# Mutating a minibinder against an ArsR family regulator

The target is an ArsR family transcriptional regulator from Methylobacteriaceae.

Target sequence: MNDDAALSMLVALAQETRLAVLLTLLRHLPDGVSAGRLAEAVGCAPSTLSFHVQHLAGAGLVRSHRQAQSVVYFAVPDTVGGLTTFLTRECCQGRPESCGLPPVGRMTQGQGCS

Starting binder, a 72-residue minibinder: MPEFLKKLFGNKDFKEAFKNMKKAVKIATNIIKNAKKSGKKISKKDKKIAISAFKVVLKFFYFFEKKLKKLQ

Computed backbone of the complex, before any changes:
């Protein structure tokens, strides 16, 4: 992951509605959430959701799939882990404990299925 | 709004951490945008500021991951 990609993801996540959207999608993995249900879950108008999801998709945090007459959204599971790895490398020399964080374990990286 | 969102966004410590993360992202973004616009390399001072901002963001994601485990 390069600096521009990481920065794009950070900008996309630095907004309440977009963070709520991503959290909702992560909790539904491996399934997606329809646009209508997602808008209802985060409490925004459909046009507002579409605007925010476009930002998340542009940052690579969310994917869409057309299913019949609906759009279904999915979180991209490995992207958040990649962002954390990038930040640890750039700020903590790959050692989270040097930034006052717990040591990085391979179990936290390899548990993306749950 | 789902209950897990209400609990998370209503948490005082999360609100503060997210506010600081938003500020840090803005600072880092402005430094990188200005360097691209000018075509000049990032100054030593600005690089130090950007690294400090990324540390704030990393602390937010650590807090965020911990809170997600609690809500699950």
């Amino acid at each position: 992951m390069n600096d521009d990609a990481a920065l794009s993801m950070l900008v996309a996540l630095a907004q309440e509605t977009r963070l709520a959207v991503l959290l909702t999608l992560l909790r539904h993995l491996p399934d997606g959430v329809s646009a209508g249900r997602l808008a209802e879950a985060v409490g925004c108008a459909p046009s507002t959701l579409s605007f925010h999801v476009q930002h998340l998709a542009g940052a690579g945090l969310v994917r869409s799939h057309r299913q019949a007459q609906s759009v279904v959204y999915f979180a991209v599971p490995d992207t958040v882990g990649g962002l954390t790895t990038f930040l640890t490398r750039e700020c903590c020399q790959g050692r989270p404990e040097s930034c006052g964080l717990p040591p990085v374990g391979r179990m936290t990286q390899g548990q993306g299925c749950s | 709004m789902p209950e897990f969102l209400k609990k998370l966004f209503g948490n005082k410590d999360f609100k503060e951490a997210f506010k600081n993360m938003k500020k840090a992202v803005k600072i880092a973004t402005n430094i990188i945008k200005n360097a691209k616009k000018s075509g000049k390399k990032i100054s030593k001072k600005d690089k130090k500021i950007a690294i400090s901002a990324f540390k704030v963001v990393l602390k937010f994601f650590y807090f965020f991951e911990k809170k997600l485990k609690k809500l699950q």

All structures here, and all judgments of whether a mutation helped or hurt binding, were computed rather than measured.

## Step 1: Leu5 to Val and Val57 to Leu

With Leu5 changed to Val and Val57 to Leu, the predicted complex appeared as stable as the starting one. In the binder's first helix, Leu5 had rested against the target's Ala20 and Leu23, and the shorter valine reached only Ala20. In the third helix, the longer Leu57 kept the target's Leu87 and added Leu10. A small hydrophobic loss may have offset a small gain, or neither mattered much. The starting design stayed.

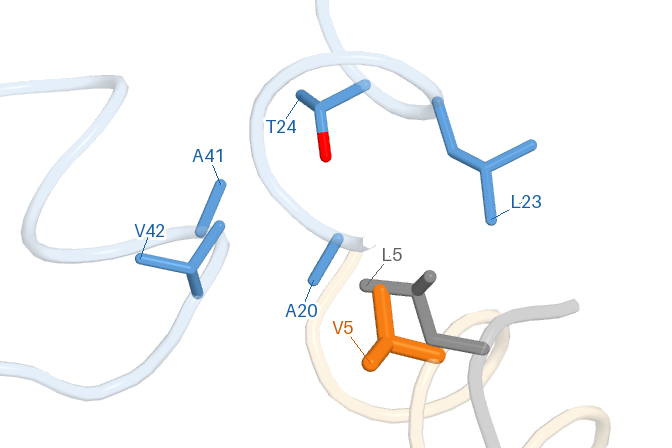
Leu5 to Val near the target's Ala20 and Leu23, with the old side chain in gray, the new one in orange and target residues in blue. Each close-up shows one of several predicted models, with close polar atoms joined by dashes; the text counts only contacts that most of the models share.

## Step 2: Phe4 to Val and Phe9 to Met

Mutating Phe4 to Val and Phe9 to Met appeared detrimental to predicted binding. Both rings belonged to the first helix, where Phe4 had covered the target's Leu23 and Arg27, and Phe9 its Glu16, Leu19 and Ala20. The mutant could not be placed reliably on the target, so its contacts were unknown. Losing broad aromatic surfaces was a plausible cause, though either mutation could have been responsible. Both were dropped.

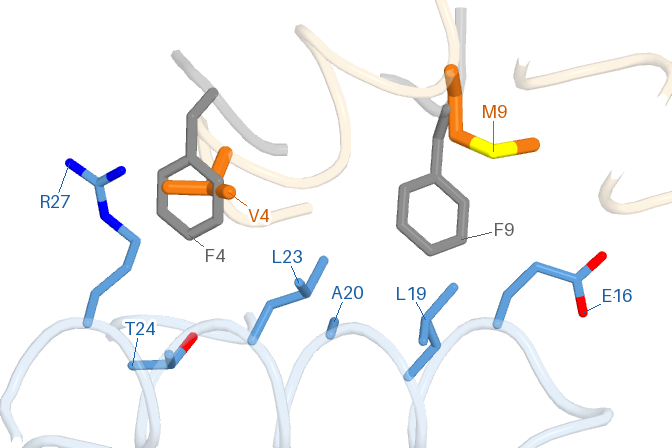
Phe4 to Val and Phe9 to Met, with the target's Glu16, Leu19, Ala20, Leu23 and Arg27.

## Step 3: Pro2 to Met and Phe18 to Val

After Pro2 to Met and Phe18 to Val, affinity was expected to decrease. Near the binder's N-terminus, Pro2 had leaned on the target's Ala41. Phe18, in the second helix, had spread across the target's Ala14, Gln15, Glu16 and Leu19, a span valine would struggle to cover. That made it the likelier cause, but the pairing and an uncertain binding pose left the question open. Neither mutation was kept.

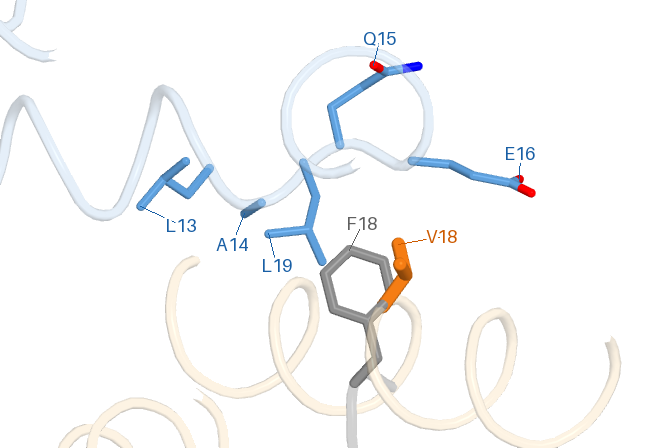
Phe18 to Val beside the target's Ala14, Gln15, Glu16 and Leu19.

## Step 4: Phe18 to Gln

The binder was changed by Phe18 to Gln alone, and a large predicted impairment followed. Again, no trustworthy pose emerged. Glutamine has more reach than valine, but it is flexible and polar, a poor substitute for a flat ring lying over the target's Ala14 and Leu19. Together, these steps suggested that position 18 needed a large hydrophobic side chain, and Phe18 stayed.

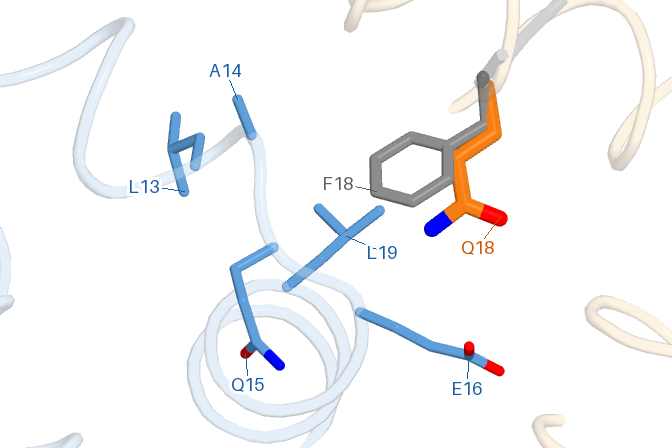
Phe18 to Gln, with the target's Leu13 through Glu16 and Leu19.

## Step 5: Leu8 to Asp

Carrying Leu8 to Asp, the modelled complex appeared less stable than the best design so far. Leu8, in the first helix, had only grazed the target's Leu23, and aspartate made no lasting contact. Elsewhere, the binder's Phe18 lost the target's Ala14, while Phe60 and Leu68 picked up its Leu19 and Leu26. A charge beside this hydrophobic patch may have shifted the fit, or aspartate may have weakened the helix. The mutation was discarded.

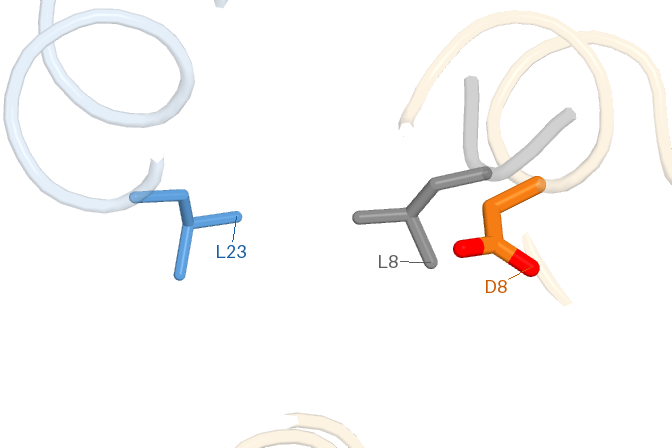
Leu8 to Asp next to the target's Leu23.

## Step 6: Pro2 to Ser and Phe61 to Ile

Pro2 to Ser together with Phe61 to Ile appeared inconsequential for predicted binding. Ser2 stayed against the target's Ala41 and added a backbone-to-backbone hydrogen bond with it. In the third helix, Phe61 had nestled against the target's Leu13 and Leu83, whereas isoleucine only brushed Leu83, Thr84 and Leu87. The hydrogen bond may have compensated for looser packing, as may new contacts from the binder's Leu5 and Phe60. The pair was not adopted.

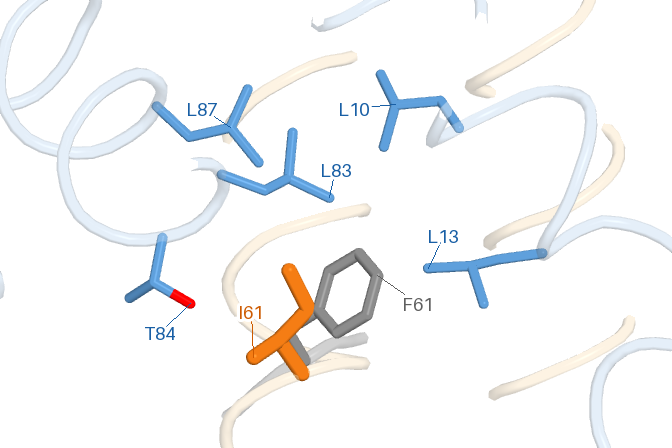
Phe61 to Ile among the target's Leu13, Leu83, Thr84 and Leu87.

## Step 7: Val57 to Pro

With Val57 mutated to Pro, affinity was expected to stay put. Proline gave up valine's contact with the target's Leu87, and the salt bridge from the binder's Lys36 to the target's Asp4 also disappeared. Meanwhile, the binder's Leu58 and Lys59 gained the target's Cys99 and Leu101. Proline usually disrupts a helix, and these contacts did not fully explain why it was tolerated. Val57 remained.

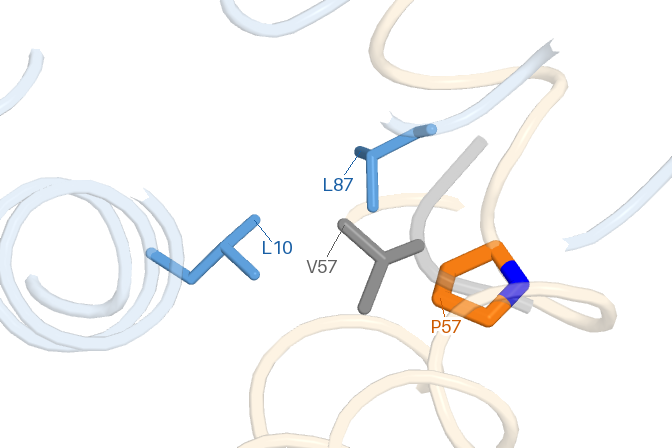
Val57 to Pro near the target's Leu10 and Leu87.

## Step 8: Thr29 to Phe and Phe61 to Val

The binder received Thr29 to Phe and Phe61 to Val, and predicted binding suffered. In the second helix, Phe29 settled against the target's Leu7, which threonine had only skimmed. Val61 met the target's Thr84 but lost Leu13 and Leu83. Valine may have been too small where isoleucine had sufficed, or the new ring at position 29 may have been awkward to accommodate. Both were left behind.

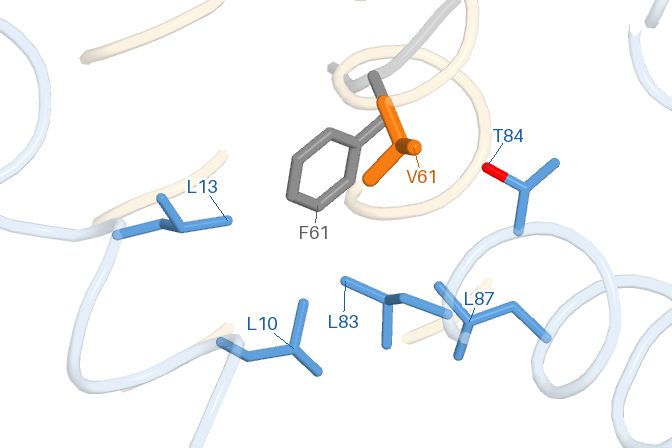
Phe61 to Val, with the target's Leu13, Leu83 and Thr84.

## Step 9: Met1 to Leu

Carrying Met1 to Leu, the computed complex appeared as stable as the best design so far. At the binder's N-terminal tip, methionine had made glancing contact with the target's Ala41 and Val42, and leucine sat more firmly on Val42. A hydrophobic contact from a probably mobile chain end seemed to be worth little, and the starting design still stood.

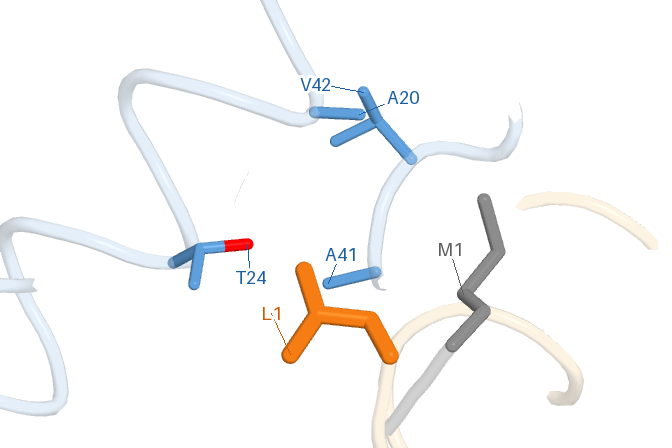
Met1 to Leu near the target's Ala41 and Val42, with the old binder laid onto the new pose.

## Step 10: Met1 to Ser and Lys22 to Gln

Met1 to Ser combined with Lys22 to Gln appeared beneficial to predicted binding. Ser1 had no stable contact with the target. In the second helix, Lys22 had lain against the target's Ala14 and formed a salt bridge with Glu16. Glutamine gave up that bridge, stayed against Ala14 and hydrogen-bonded to its backbone.

Exposed salt bridges often contribute little, so a well-placed amide could have been the better partner, although neither mutation was tested alone. Both were carried forward in the new best design so far.

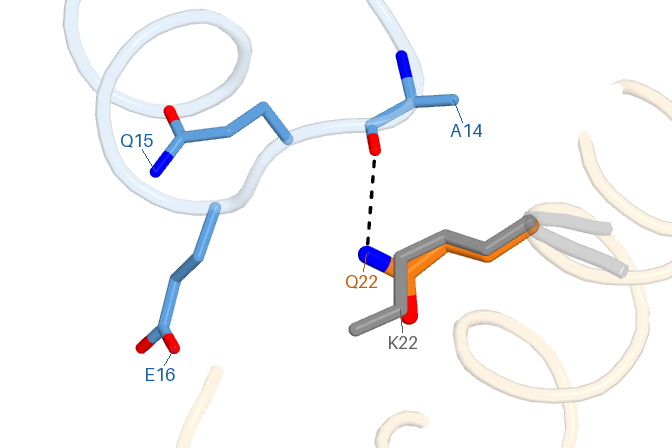
Lys22 to Gln beside the target's Ala14, Gln15 and Glu16.

## Step 11: Phe54 to Tyr

Following Phe54 to Tyr, affinity was expected to increase. This third-helix ring had been touching the target's Leu10, Leu87 and Cys91. Tyrosine kept Leu87 and otherwise lay against Leu7, Phe86 and Glu90, while the binder's Val57 took over Leu10. The hydroxyl made no evident hydrogen bond, so the benefit may have come from a better fit across the hydrophobic patch and its polar rim. Tyr54 was kept.

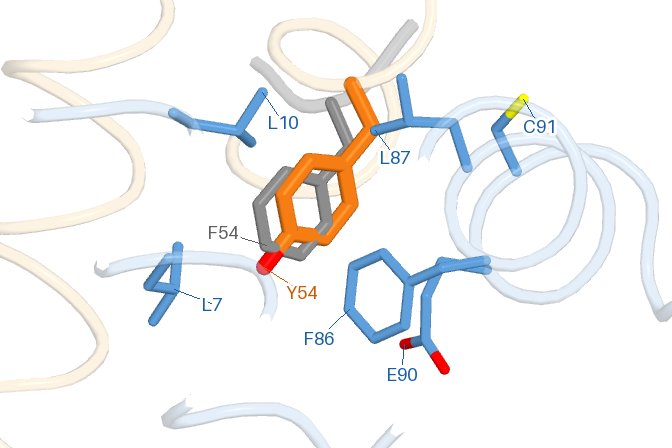
Phe54 to Tyr among the target's Leu7, Leu10, Phe86, Leu87, Glu90 and Cys91.

## Step 12: Pro2 to Ala

The binder was changed by Pro2 to Ala, with no net effect on predicted binding. Proline had been resting on the target's Ala41, and alanine scarcely reached it. As with position 1, this end of the chain seemed to contribute little. The mutation was not retained.

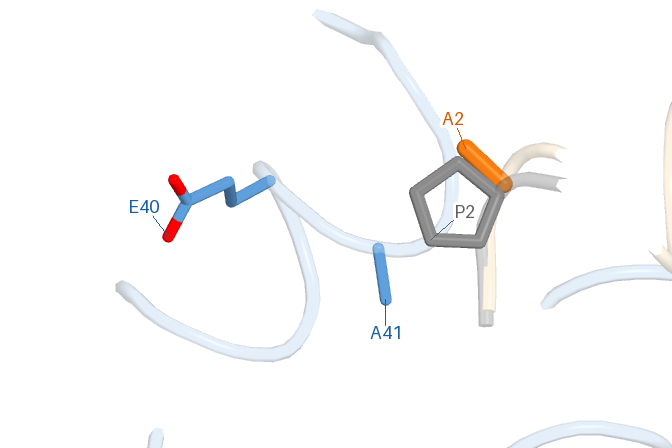
Pro2 to Ala by the target's Glu40 and Ala41.

## Step 13: Phe64 to Leu

Carrying Phe64 to Leu, the modelled complex appeared more stable than the best design so far. Late in the third helix, phenylalanine had contacted the target's Leu23. Leucine held that contact and added Met107, in the target's C-terminal tail. The binder's Phe4 and Phe14 also gained the target's Leu23 and Leu19, respectively. The smaller side chain may have let its neighbors and the tail settle closer. Leu64 was carried forward.

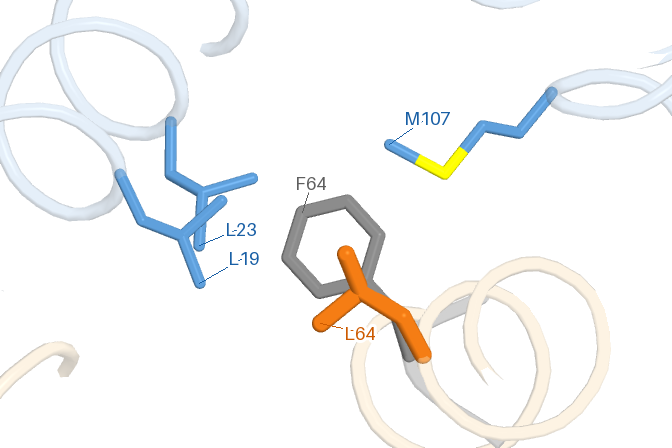
Phe64 to Leu with the target's Leu19, Leu23 and Met107.

## Step 14: Tyr54 to Ile

Tyr54 to Ile appeared to make no real difference to predicted binding. Isoleucine kept the target's Leu87 and gained Cys91, but let go of Leu7, Phe86 and Glu90. The binder's nearby Lys55, Val57 and Leu58 lost some contact, while Phe61 and Leu68 gained the target's Val80 and Leu23. A ring was apparently optional here, perhaps because the helix could resettle around another bulky hydrophobic residue. Tyr54 stayed.

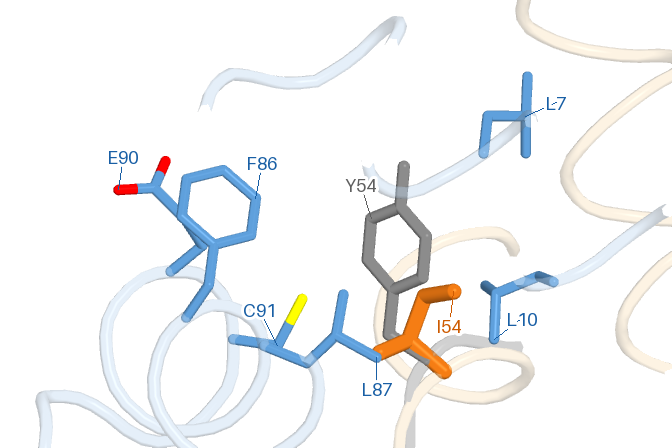
Tyr54 to Ile near the target's Leu7, Phe86, Leu87, Glu90 and Cys91.

## Step 15: Leu5 to Tyr

With Leu5 mutated to Tyr, affinity was expected to hold steady. Tyrosine preserved leucine's contacts with the target's Ala20 and Val42 and added Leu23. It also hydrogen-bonded to Thr24 and to the backbone of Ala20 and Thr24. However, the binder's Phe4 lost the target's Leu23, and Phe9 and Phe14 lost its Leu19. The larger residue seemed to gain at its neighbors' expense, and it was not kept.

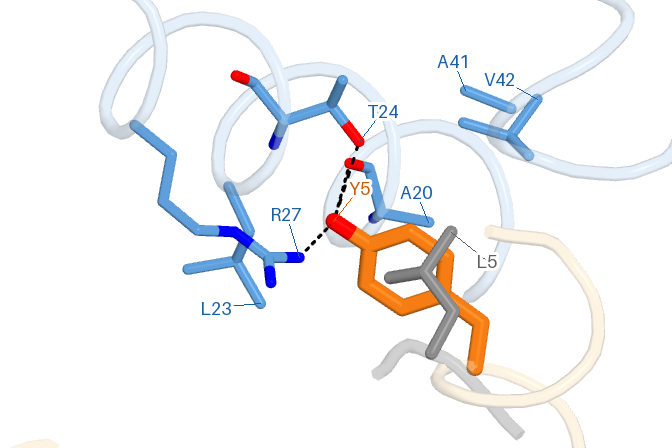
Leu5 to Tyr among the target's Ala20, Leu23, Thr24 and Val42.

## Step 16: Gln22 to Asp and Tyr54 to Ser

The binder received Gln22 to Asp and Tyr54 to Ser, and predicted binding fell sharply. Asp22 lost the hydrogen bond to the target's Ala14 and hardly reached that residue. Unlike glutamine, aspartate normally cannot donate a side-chain hydrogen bond, and its charge may have been repelled by the target's Glu16. Ser54 contacted only the target's Cys91, giving up Leu7, Phe86, Leu87 and Glu90. Either loss could have driven the decline, and both mutations were rejected.

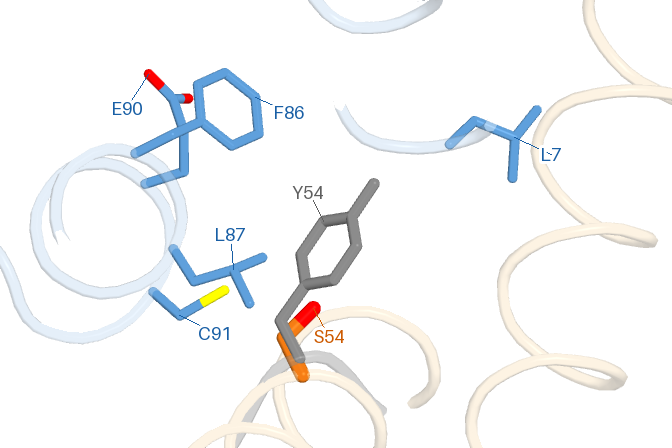
Tyr54 to Ser, with the target's Leu7, Phe86, Leu87, Glu90 and Cys91.

## The resulting design

The best design overall came from step 13 and carried Met1 to Ser, Lys22 to Gln, Phe54 to Tyr and Phe64 to Leu. It was predicted to bind far better than the starting design, with a confidently modelled interface.

Final sequence: SPEFLKKLFGNKDFKEAFKNMQKAVKIATNIIKNAKKSGKKISKKDKKIAISAYKVVLKFFYFLEKKLKKLQ

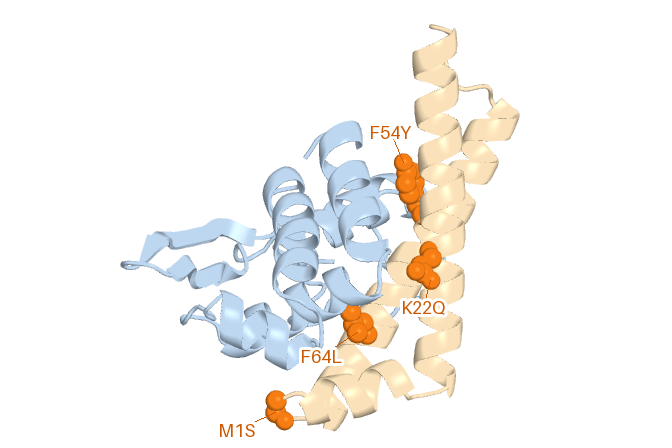
The whole final complex, with the target in pale blue, the binder in pale orange and the side chains that differ from the start as orange spheres.

## What this target wants from a binder

The predictions favored a largely hydrophobic face spread over all three binder helices. The clearest need was a large nonpolar side chain at position 18, with phenylalanine covering the target's Ala14 to Glu16 and Leu19. The rings of Phe4 and Phe9, over the target's Leu23 and Leu19, also looked worth preserving, though they were only changed together.

In the third helix, the predictions favored tyrosine or isoleucine at position 54, against the target's Leu87, and leucine over phenylalanine at 64, by its Leu23 and Met107. Position 61 seemed to suit phenylalanine or isoleucine, on evidence from paired mutations. Leu58, Tyr62 and Glu65 were never varied, but in the model they engaged the target's tail, the last two through hydrogen bonds to its backbone. At position 22, glutamine bonding to the backbone of the target's Ala14 was favored, in combination with Ser1.

Positions 1, 2, 5 and 57 were forgiving. The predictions argued against glutamine at 18, aspartate at 8, and the pairings of Val4 with Met9, Met2 with Val18, Phe29 with Val61, and Asp22 with Ser54. Extra contacts were not enough when a residue made them at its neighbors' expense.